Nanobody variants against primosomal replication protein N

The target is primosomal replication protein N from Rhodocyclales: MPQGAENTVRIGGILVAREALRWTPARVPVLDLRIEHGSRQVEAEVEREVSCELAIRAVGAVAQQIEVVPLGTSILIEGFLGAKSAKNRNPVLHVRTFELLEGN

The starting nanobody, numbered sequentially rather than by an antibody scheme, is: EVQLVESGGGLVKPGGSLRLSCAASGFTLEIFLMAWFRQAPGKEREFVSAIRRDGSTSYADSVKGRFTISRDNAKNSLYLQMNSLRAEDTAVYYCAAFQFVSSGRYYAYWGQGTLVTVSS

A model of the two together, with the target as the first chain:
Amino acid sequence: MPQGAENTVRIGGILVAREALRWTPARVPVLDLRIEHGSRQVEAEVEREVSCELAIRAVGAVAQQIEVVPLGTSILIEGFLGAKSAKNRNPVLHVRTFELLEGN
Amino acid sequence: EVQLVESGGGLVKPGGSLRLSCAASGFTLEIFLMAWFRQAPGKEREFVSAIRRDGSTSYADSVKGRFTISRDNAKNSLYLQMNSLRAEDTAVYYCAAFQFVSSGRYYAYWGQGTLVTVSS
Repeated sequence: MPQGAENTVRIGGILVAREALRWTPARVPVLDLRIEHGSRQVEAEVEREVSCELAIRAVGAVAQQIEVVPLGTSILIEGFLGAKSAKNRNPVLHVRTFELLEGN
Repeated sequence: EVQLVESGGGLVKPGGSLRLSCAASGFTLEIFLMAWFRQAPGKEREFVSAIRRDGSTSYADSVKGRFTISRDNAKNSLYLQMNSLRAEDTAVYYCAAFQFVSSGRYYAYWGQGTLVTVSS
């Protein structure tokens, strides 16, 4: 089991943007994406609408797997949060696994 | 049965305007995340705009300032006002509805599309 604090997020959304696949100097593939999230949540026993846009990063084999997902696809992501960069402390969700879900 | 029917596409000159409509049936449009996507020949489908259940909106960078998404809950319809049209806006435009199911999952429903051609 990993040492340190728990850091696991599961969130669903609609894939709305995907940047070009890029490679680190060590030849590790990296893909940046964005999802639109909307849901109803119960907070303090009151149901409310919540929404957000969330930056997603896929690294390694999962980057190549998610690269082929069409924009507009409903996607459920499980992963962990980290900062966008050393200077940009806004969170990015790193993908461990994902599932696709479509109606029709 | 969920159905989405787009209309309002056509041929327009650069700089012109069009208003797309999407009539929804089989569900109440207000409770869904609604969006417009488009697909040009030989290109991947791309996001255009969304309107969320709370009424907030988002736009692709390529259309910000030119396109406006709106909905009319009484008519159960979604709209896209497209101004200052350019040749690169030529595409089939799709209305999409995203139904929340559970655990952050959505089912997507798509219309058949309406063609917008921007040409001299």

Every structure and every effect on binding described here comes from computation, not from experiment.

Carrying D54->G in CDR2 and A108->I in CDR3, the first variant is probably a weaker binder than the start. The mutations remove a negative charge from one loop and add a branched hydrophobic side chain to another. Neither molecule can be placed reliably on the target, so contacts cannot explain the difference. The start remains the working design, the best so far and the parent of the next variant.

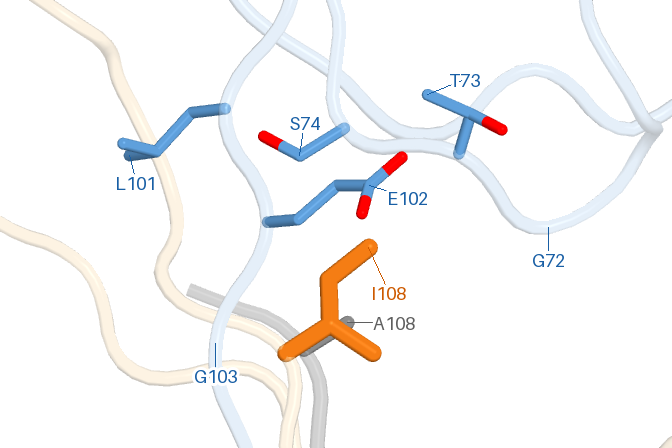
A108->I near target G72, S74 and L101, with the old side chain in gray, the new one in orange and target residues in blue. Only one of the repeated predictions is pictured each time, with dashes for its possible hydrogen bonds; the text counts only contacts that most of the models share.

For the CDR3 mutations F98->V and G104->L, the prediction is weakened binding. An aromatic ring becomes a small aliphatic group, and a flexible glycine gains bulk. Again there is no dependable model of the complex to interpret, and neither mutation is kept.

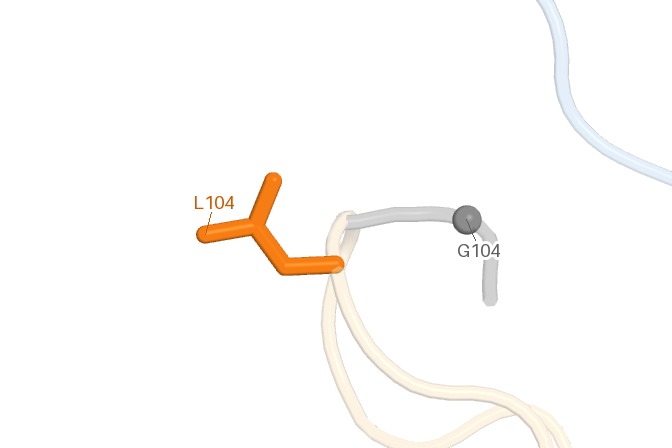
G104->L, with the old binder laid onto the new pose and no target residue near enough to draw.

Together, F98->W and R105->L appear to boost predicted binding greatly, and this variant becomes the working design. The nanobody now settles into a defined position. Its W98 lies against target I14 and G72 and hydrogen-bonds to the G72 backbone, while its L105 rests on target L101. Tryptophan offers a ring NH that phenylalanine lacks, and leucine suits a nonpolar neighbor better than a charged arginine does. Either mutation, or both, could account for the gain.

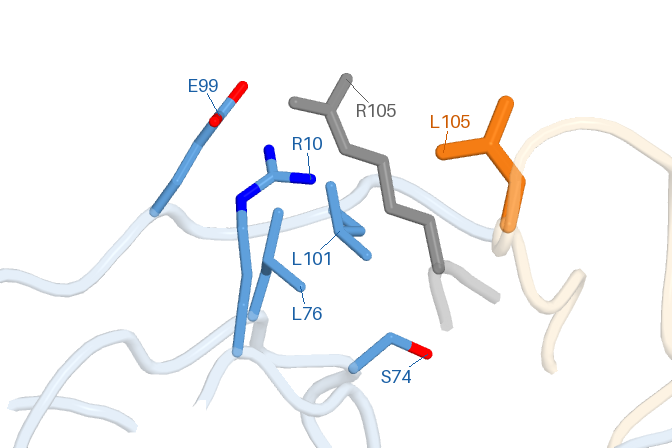
R105->L among target R10, S74, L76, E99 and L101.

Applied to the working design, G104->E and Y109->L are predicted to disfavor binding. Binder G104 only grazes target L101, and the glutamate finds no lasting partner. Position 109 brushes target N104 with either side chain. The nanobody shifts, gaining contacts with target E49, S51 and S74 while its F32 leaves target I14 and G38. The cost may lie in that rearrangement, and the variant is set aside.

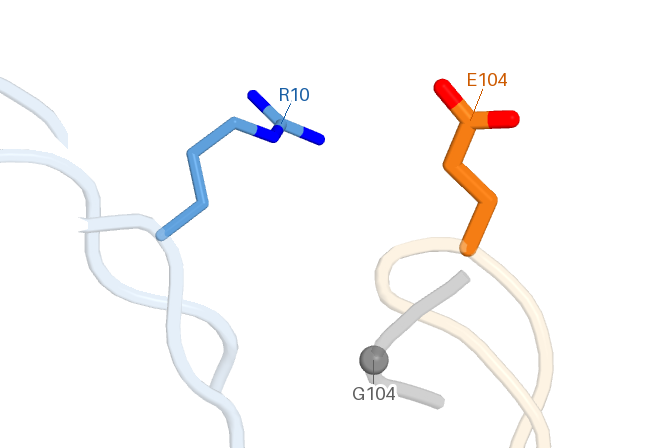
G104->E near target R10, with the old binder laid onto the new pose.

With Y107->H and A108->L, modelled binding deteriorates sharply. Binder Y107 lies against target G103, whereas histidine only skims target N104. Binder A108 shares a main-chain hydrogen bond with that asparagine, which the leucine exchanges for contact with target G72. Binder F37, L105 and Y106 also lose packing, and new contacts from its F32 and F47 evidently do not compensate. This suggests that the pair unseats CDR3, and the working design stays as it is.

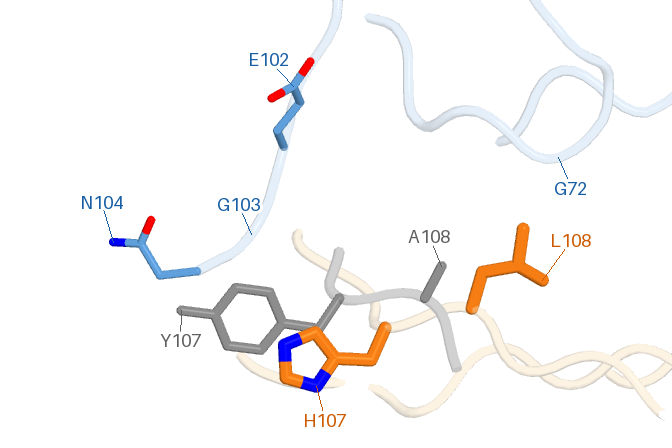
Y107->H and A108->L beside target G72, E102, G103 and N104.

Carrying F32->W and W98->F, the nanobody is expected to bind more weakly than the working design. In CDR1, F32 contacts target I14 and G38, but the larger tryptophan holds no stable contact. Phenylalanine at binder position 98 still reaches target I14 and G72, though it cannot donate the hydrogen bond to the G72 backbone. Each mutation thus gives something up, and both are discarded.

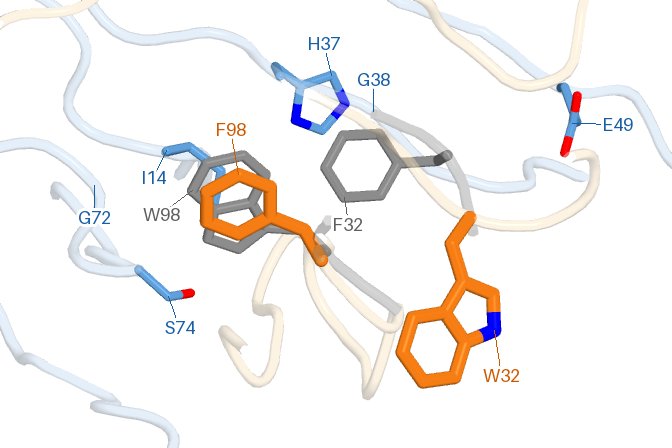
W98->F and F32->W with target I14, H37, G38 and G72.

For R53->S with Y107->F, the prediction is improved binding, and both mutations join the working design. Binder R53 forms a salt bridge with target E49 but also sits near the positive charge of target R40. Serine keeps a hydrogen bond to E49 without that repulsion, a plausible source of the gain. Binder F107 rests on target G103 just as the tyrosine does, so the hydroxyl seems dispensable here, although the two effects are not separated.

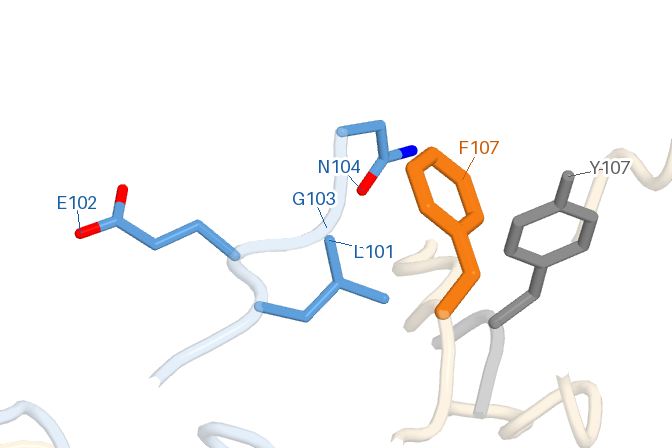
Y107->F beside target L101, E102, G103 and N104.

The pair L33->I and S58->L appears to compromise predicted binding. Binder L33 leans on target I14, whereas isoleucine, branched closer to the backbone, only grazes target G38. Binder S58 hydrogen-bonds to target E36 and E53, and leucine replaces those bonds with a nonpolar surface against E53. Both new side chains seem less well matched to their surroundings, and neither is carried forward.

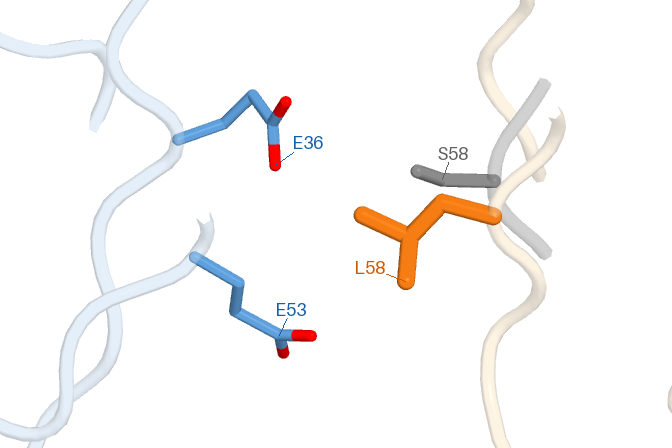
S58->L next to target E36 and E53.

Applied to the working design, W98->F and A108->H strongly disfavor binding in the model. The original residues hydrogen-bond to the backbone of target G72 and N104, respectively, while the variant has no reliable placement and is dropped. Losing the tryptophan NH while crowding position 108 may loosen CDR3, but there are no new contacts to confirm this.

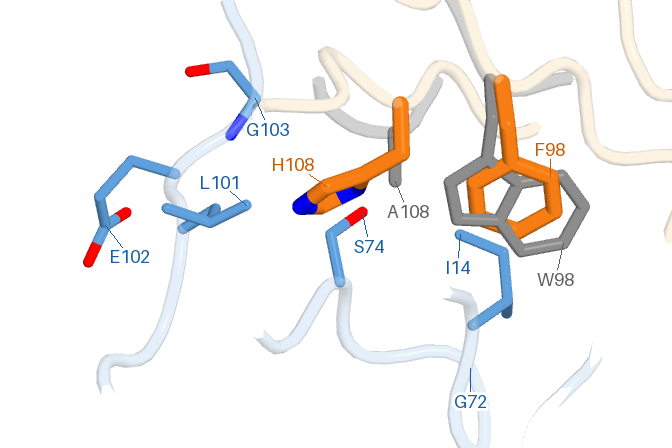
W98->F and A108->H with target I14, G72, S74 and L101.

With R52->T and W98->H, computed binding falls far below that of the working design, which is retained. Threonine touches target S51 but cannot replace the salt bridge from binder R52 to target E36. Histidine stays on target I14, yet leaves G72 and hydrogen-bonds to target S74 instead. The whole nanobody moves, and its F32, L105 and Y106 lose packing. A smaller ring may be a poor substitute for tryptophan even when it can hydrogen-bond.

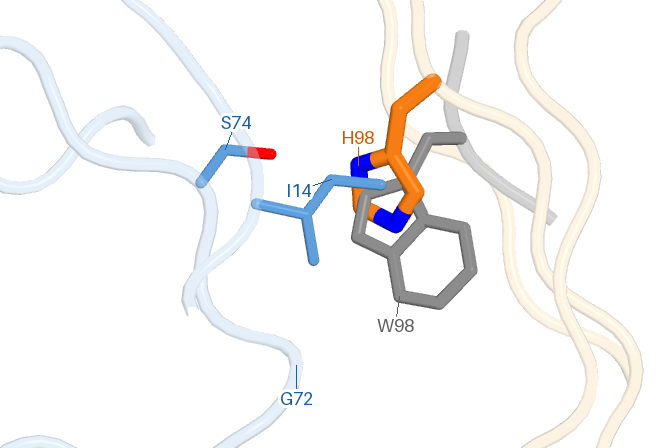
W98->H near target I14, G72 and S74.

Carrying L105->R and Y106->F, the variant is predicted to be a weaker binder and is not kept. Binder L105 sits in a hydrophobic patch of target I75, L76 and L101, whereas arginine merely skims L101 and E102. Binder Y106 lies across target G13, I14 and S74 and hydrogen-bonds to the G38 backbone, but phenylalanine makes only glancing contacts. The hydroxyl at 106 may therefore help to hold its ring in place.

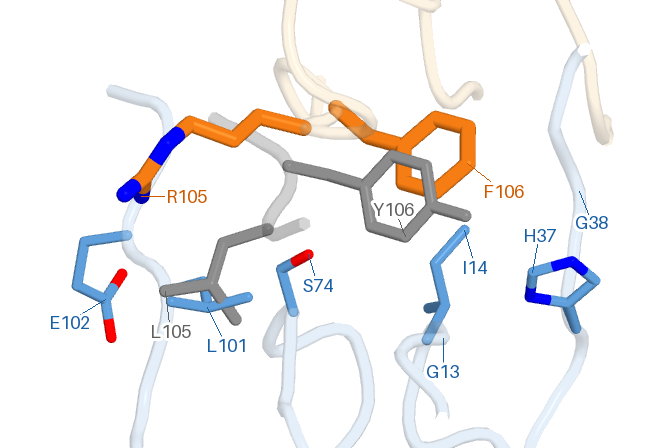
Y106->F and L105->R among target G13, I14, G38, S74 and L101.

For W98->G with S103->T, the prediction is greatly weakened binding. The variant finds no well-defined position on the target and is rejected. Glycine removes the entire ring that covers target I14 and G72, while binder S103 has no persistent contact to lose. The missing tryptophan is the likelier cause, though the mutations are not tested apart.

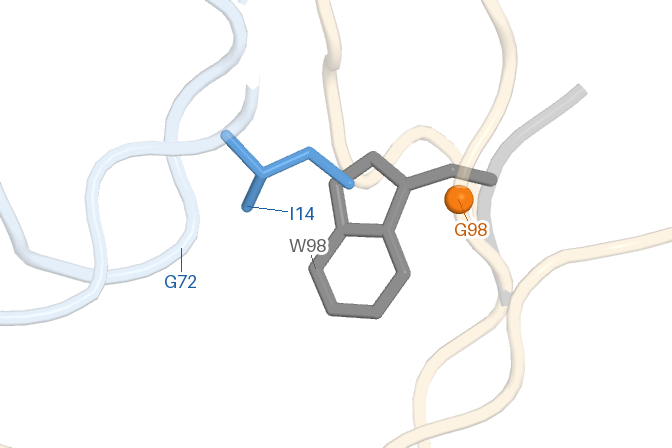
W98->G near target I14 and G72, with the variant laid onto the earlier design's pose.

Combining W98->F with Y106->F appears to compromise modelled binding severely, so the working design is unchanged. Both mutations look conservative because they retain an aromatic ring. Each, however, removes a hydrogen-bond donor from a residue that engages the target backbone, at G72 and G38 respectively. No trustworthy arrangement of the complex emerges, consistent with these polar groups helping to orient CDR3.

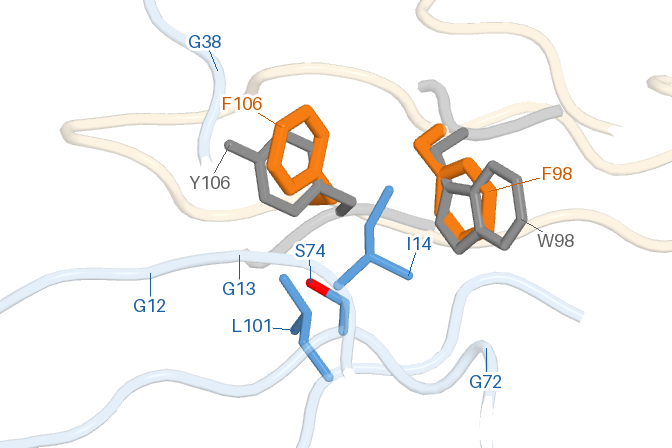
Y106->F and W98->F with target G13, I14, G38, G72 and S74.

Applied to the working design, F32->L and F107->H are expected to disfavor binding strongly. Binder F32 presses against target H37 and G38, while leucine only brushes target G38, S39 and E49. Histidine at binder position 107 still contacts target G103 and adds N104. The visible loss is thus in CDR1, although a more polar ring at 107 could carry a cost that the contacts do not show. Neither mutation is retained.

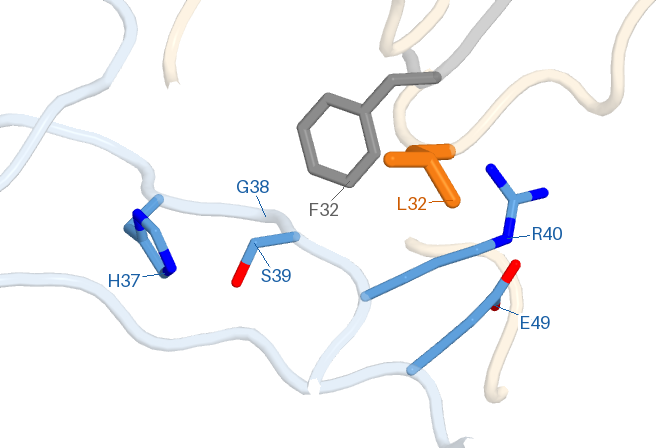
F32->L beside target H37, G38, S39, R40 and E49.

With L33->V and S53->K, predicted binding deteriorates steeply. The variant cannot be positioned with any certainty and is set aside. Valine may be too short to reach target I14 as binder L33 does. Lysine replaces the serine that hydrogen-bonds to target E49, and it restores a positive charge at the position where arginine lay close to target R40.

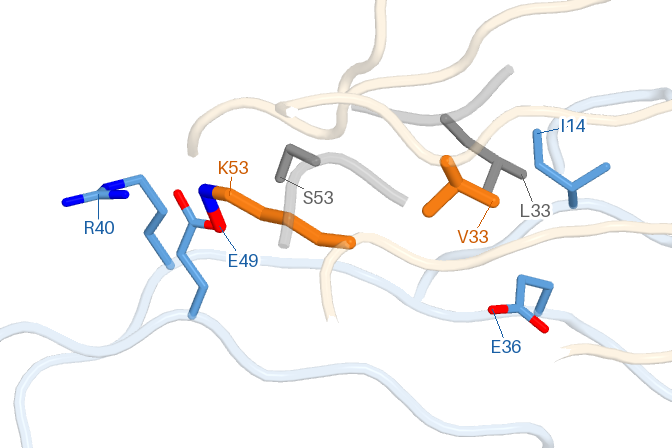
S53->K and L33->V with target I14, E36, R40 and E49.

Carrying W98->F and L105->P, the nanobody is predicted to bind far more weakly, and the working design stands. Phenylalanine keeps contact with target I14 but loses G72 altogether. Proline leaves the patch of target I75, L76 and L101 and may also distort the loop by constraining its backbone. The losses spread, as binder F32 parts from target G38 and binder F107 from target G103.

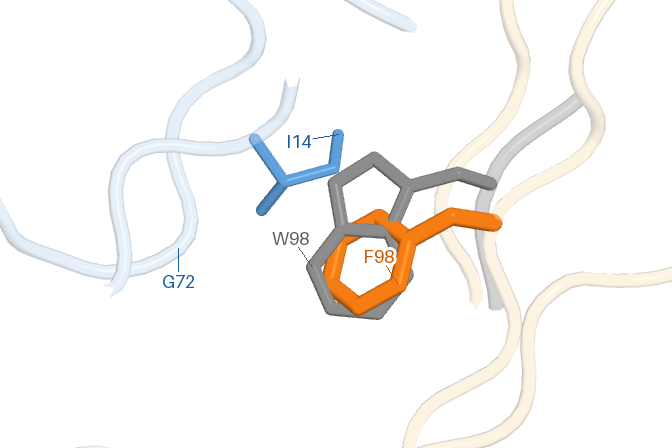
W98->F beside target I14 and G72.

For L33->F with R52->K, the prediction is improved binding, and this variant becomes the working design. Phenylalanine preserves the leucine's contact with target I14 and extends over target E36, H37 and G38. Lysine maintains the salt bridge to target E36 and also touches target S51. Nearby, binder D54 gains hydrogen bonds with target E49 and S51, although binder F32 leaves target G38. Broader coverage of the strand with the charge pairing intact probably explains the gain, which cannot be assigned to either mutation alone.

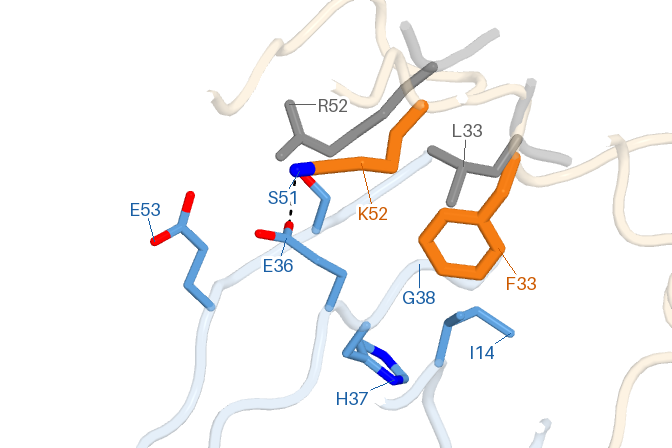
R52->K and L33->F among target I14, E36, H37, G38 and S51.

Together, D54->S and S103->G appear to compromise computed binding and are not kept. Serine retains the hydrogen bond from the binder's backbone to target E49, but loses the aspartate's packing there and its bonds to target S51. Binder S56 also lets go of S51. Position 103 only grazes target L76 in either form, so the thinner polar network in CDR2 is the more likely explanation.

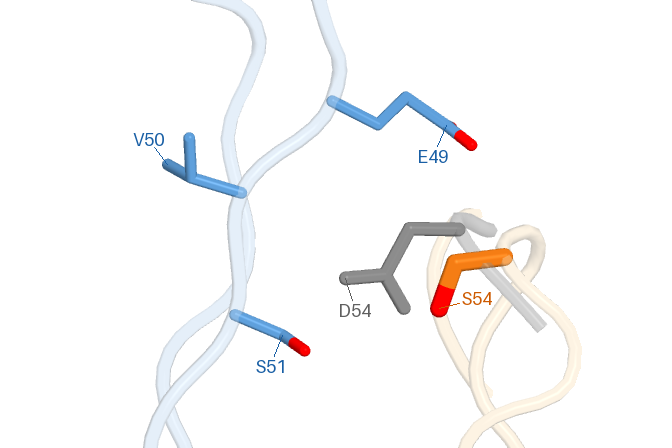
D54->S next to target E49, V50 and S51.

Applied to the working design, F32->W and F33->T are predicted to disfavor binding heavily. Binder F32 rests on target S39 and R40, and binder F33 spans target I14 and E36 through G38, but the variant has no credible bound position. Threonine presumably cannot cover the same surface, and tryptophan may fit poorly at 32, as its earlier lack of contact suggests. Both mutations are discarded.

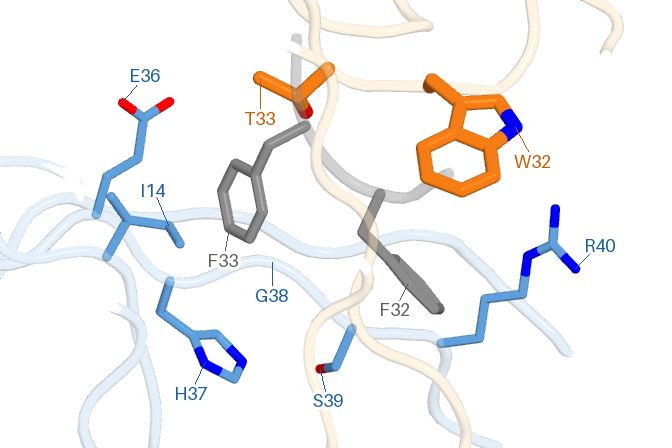
F33->T and F32->W with target I14, E36, H37, G38, S39 and R40.

The best design overall carries L33->F, R52->K, R53->S, F98->W, R105->L and Y107->F. It has a confidently modelled interface and is predicted to bind far better than the start. Its sequence is: EVQLVESGGGLVKPGGSLRLSCAASGFTLEIFFMAWFRQAPGKEREFVSAIKSDGSTSYADSVKGRFTISRDNAKNSLYLQMNSLRAEDTAVYYCAAWQFVSSGLYFAYWGQGTLVTVSS

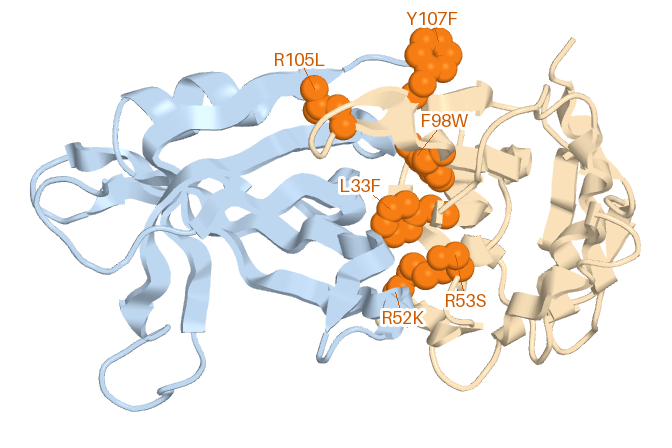
The whole final complex, with the target in pale blue, the binder in pale orange and the side chains that differ from the start as orange spheres.

Against this target, the predictions favor a CDR3 that combines hydrophobic packing with hydrogen bonds to the target backbone. Binder position 98 is best filled by tryptophan, which covers target I14 and bonds to G72. Every variant that replaces it fares worse, though always alongside another mutation. The favored loop also has leucine at 105 for target I75, L76 and L101, tyrosine at 106 for the backbone of target G38, phenylalanine at 107 against target G103, and a small alanine at 108, whose main chain pairs with target N104.

In CDR1, the predictions favor phenylalanines at 32 and 33, lying along the target strand from E36 to R40. In CDR2 they favor polar residues: a positive side chain at 52 for target E36, serine at 53 and aspartate at 54 for target E49 and S51, and serine at 58 near target E36. Binder E30 adds a salt bridge to target R40, and framework residues, including F37, E44, F47 and W110, extend the modelled interface, though none of these is varied.

The changes to avoid, as judged from paired mutations, are a positive charge at binder position 53, a hydrophobic residue at 58, beta-branched residues at 33, leucine or tryptophan at 32, arginine or proline at 105, histidine at 107, bulk at 108, and loss of the hydrogen-bond donors at 98 and 106.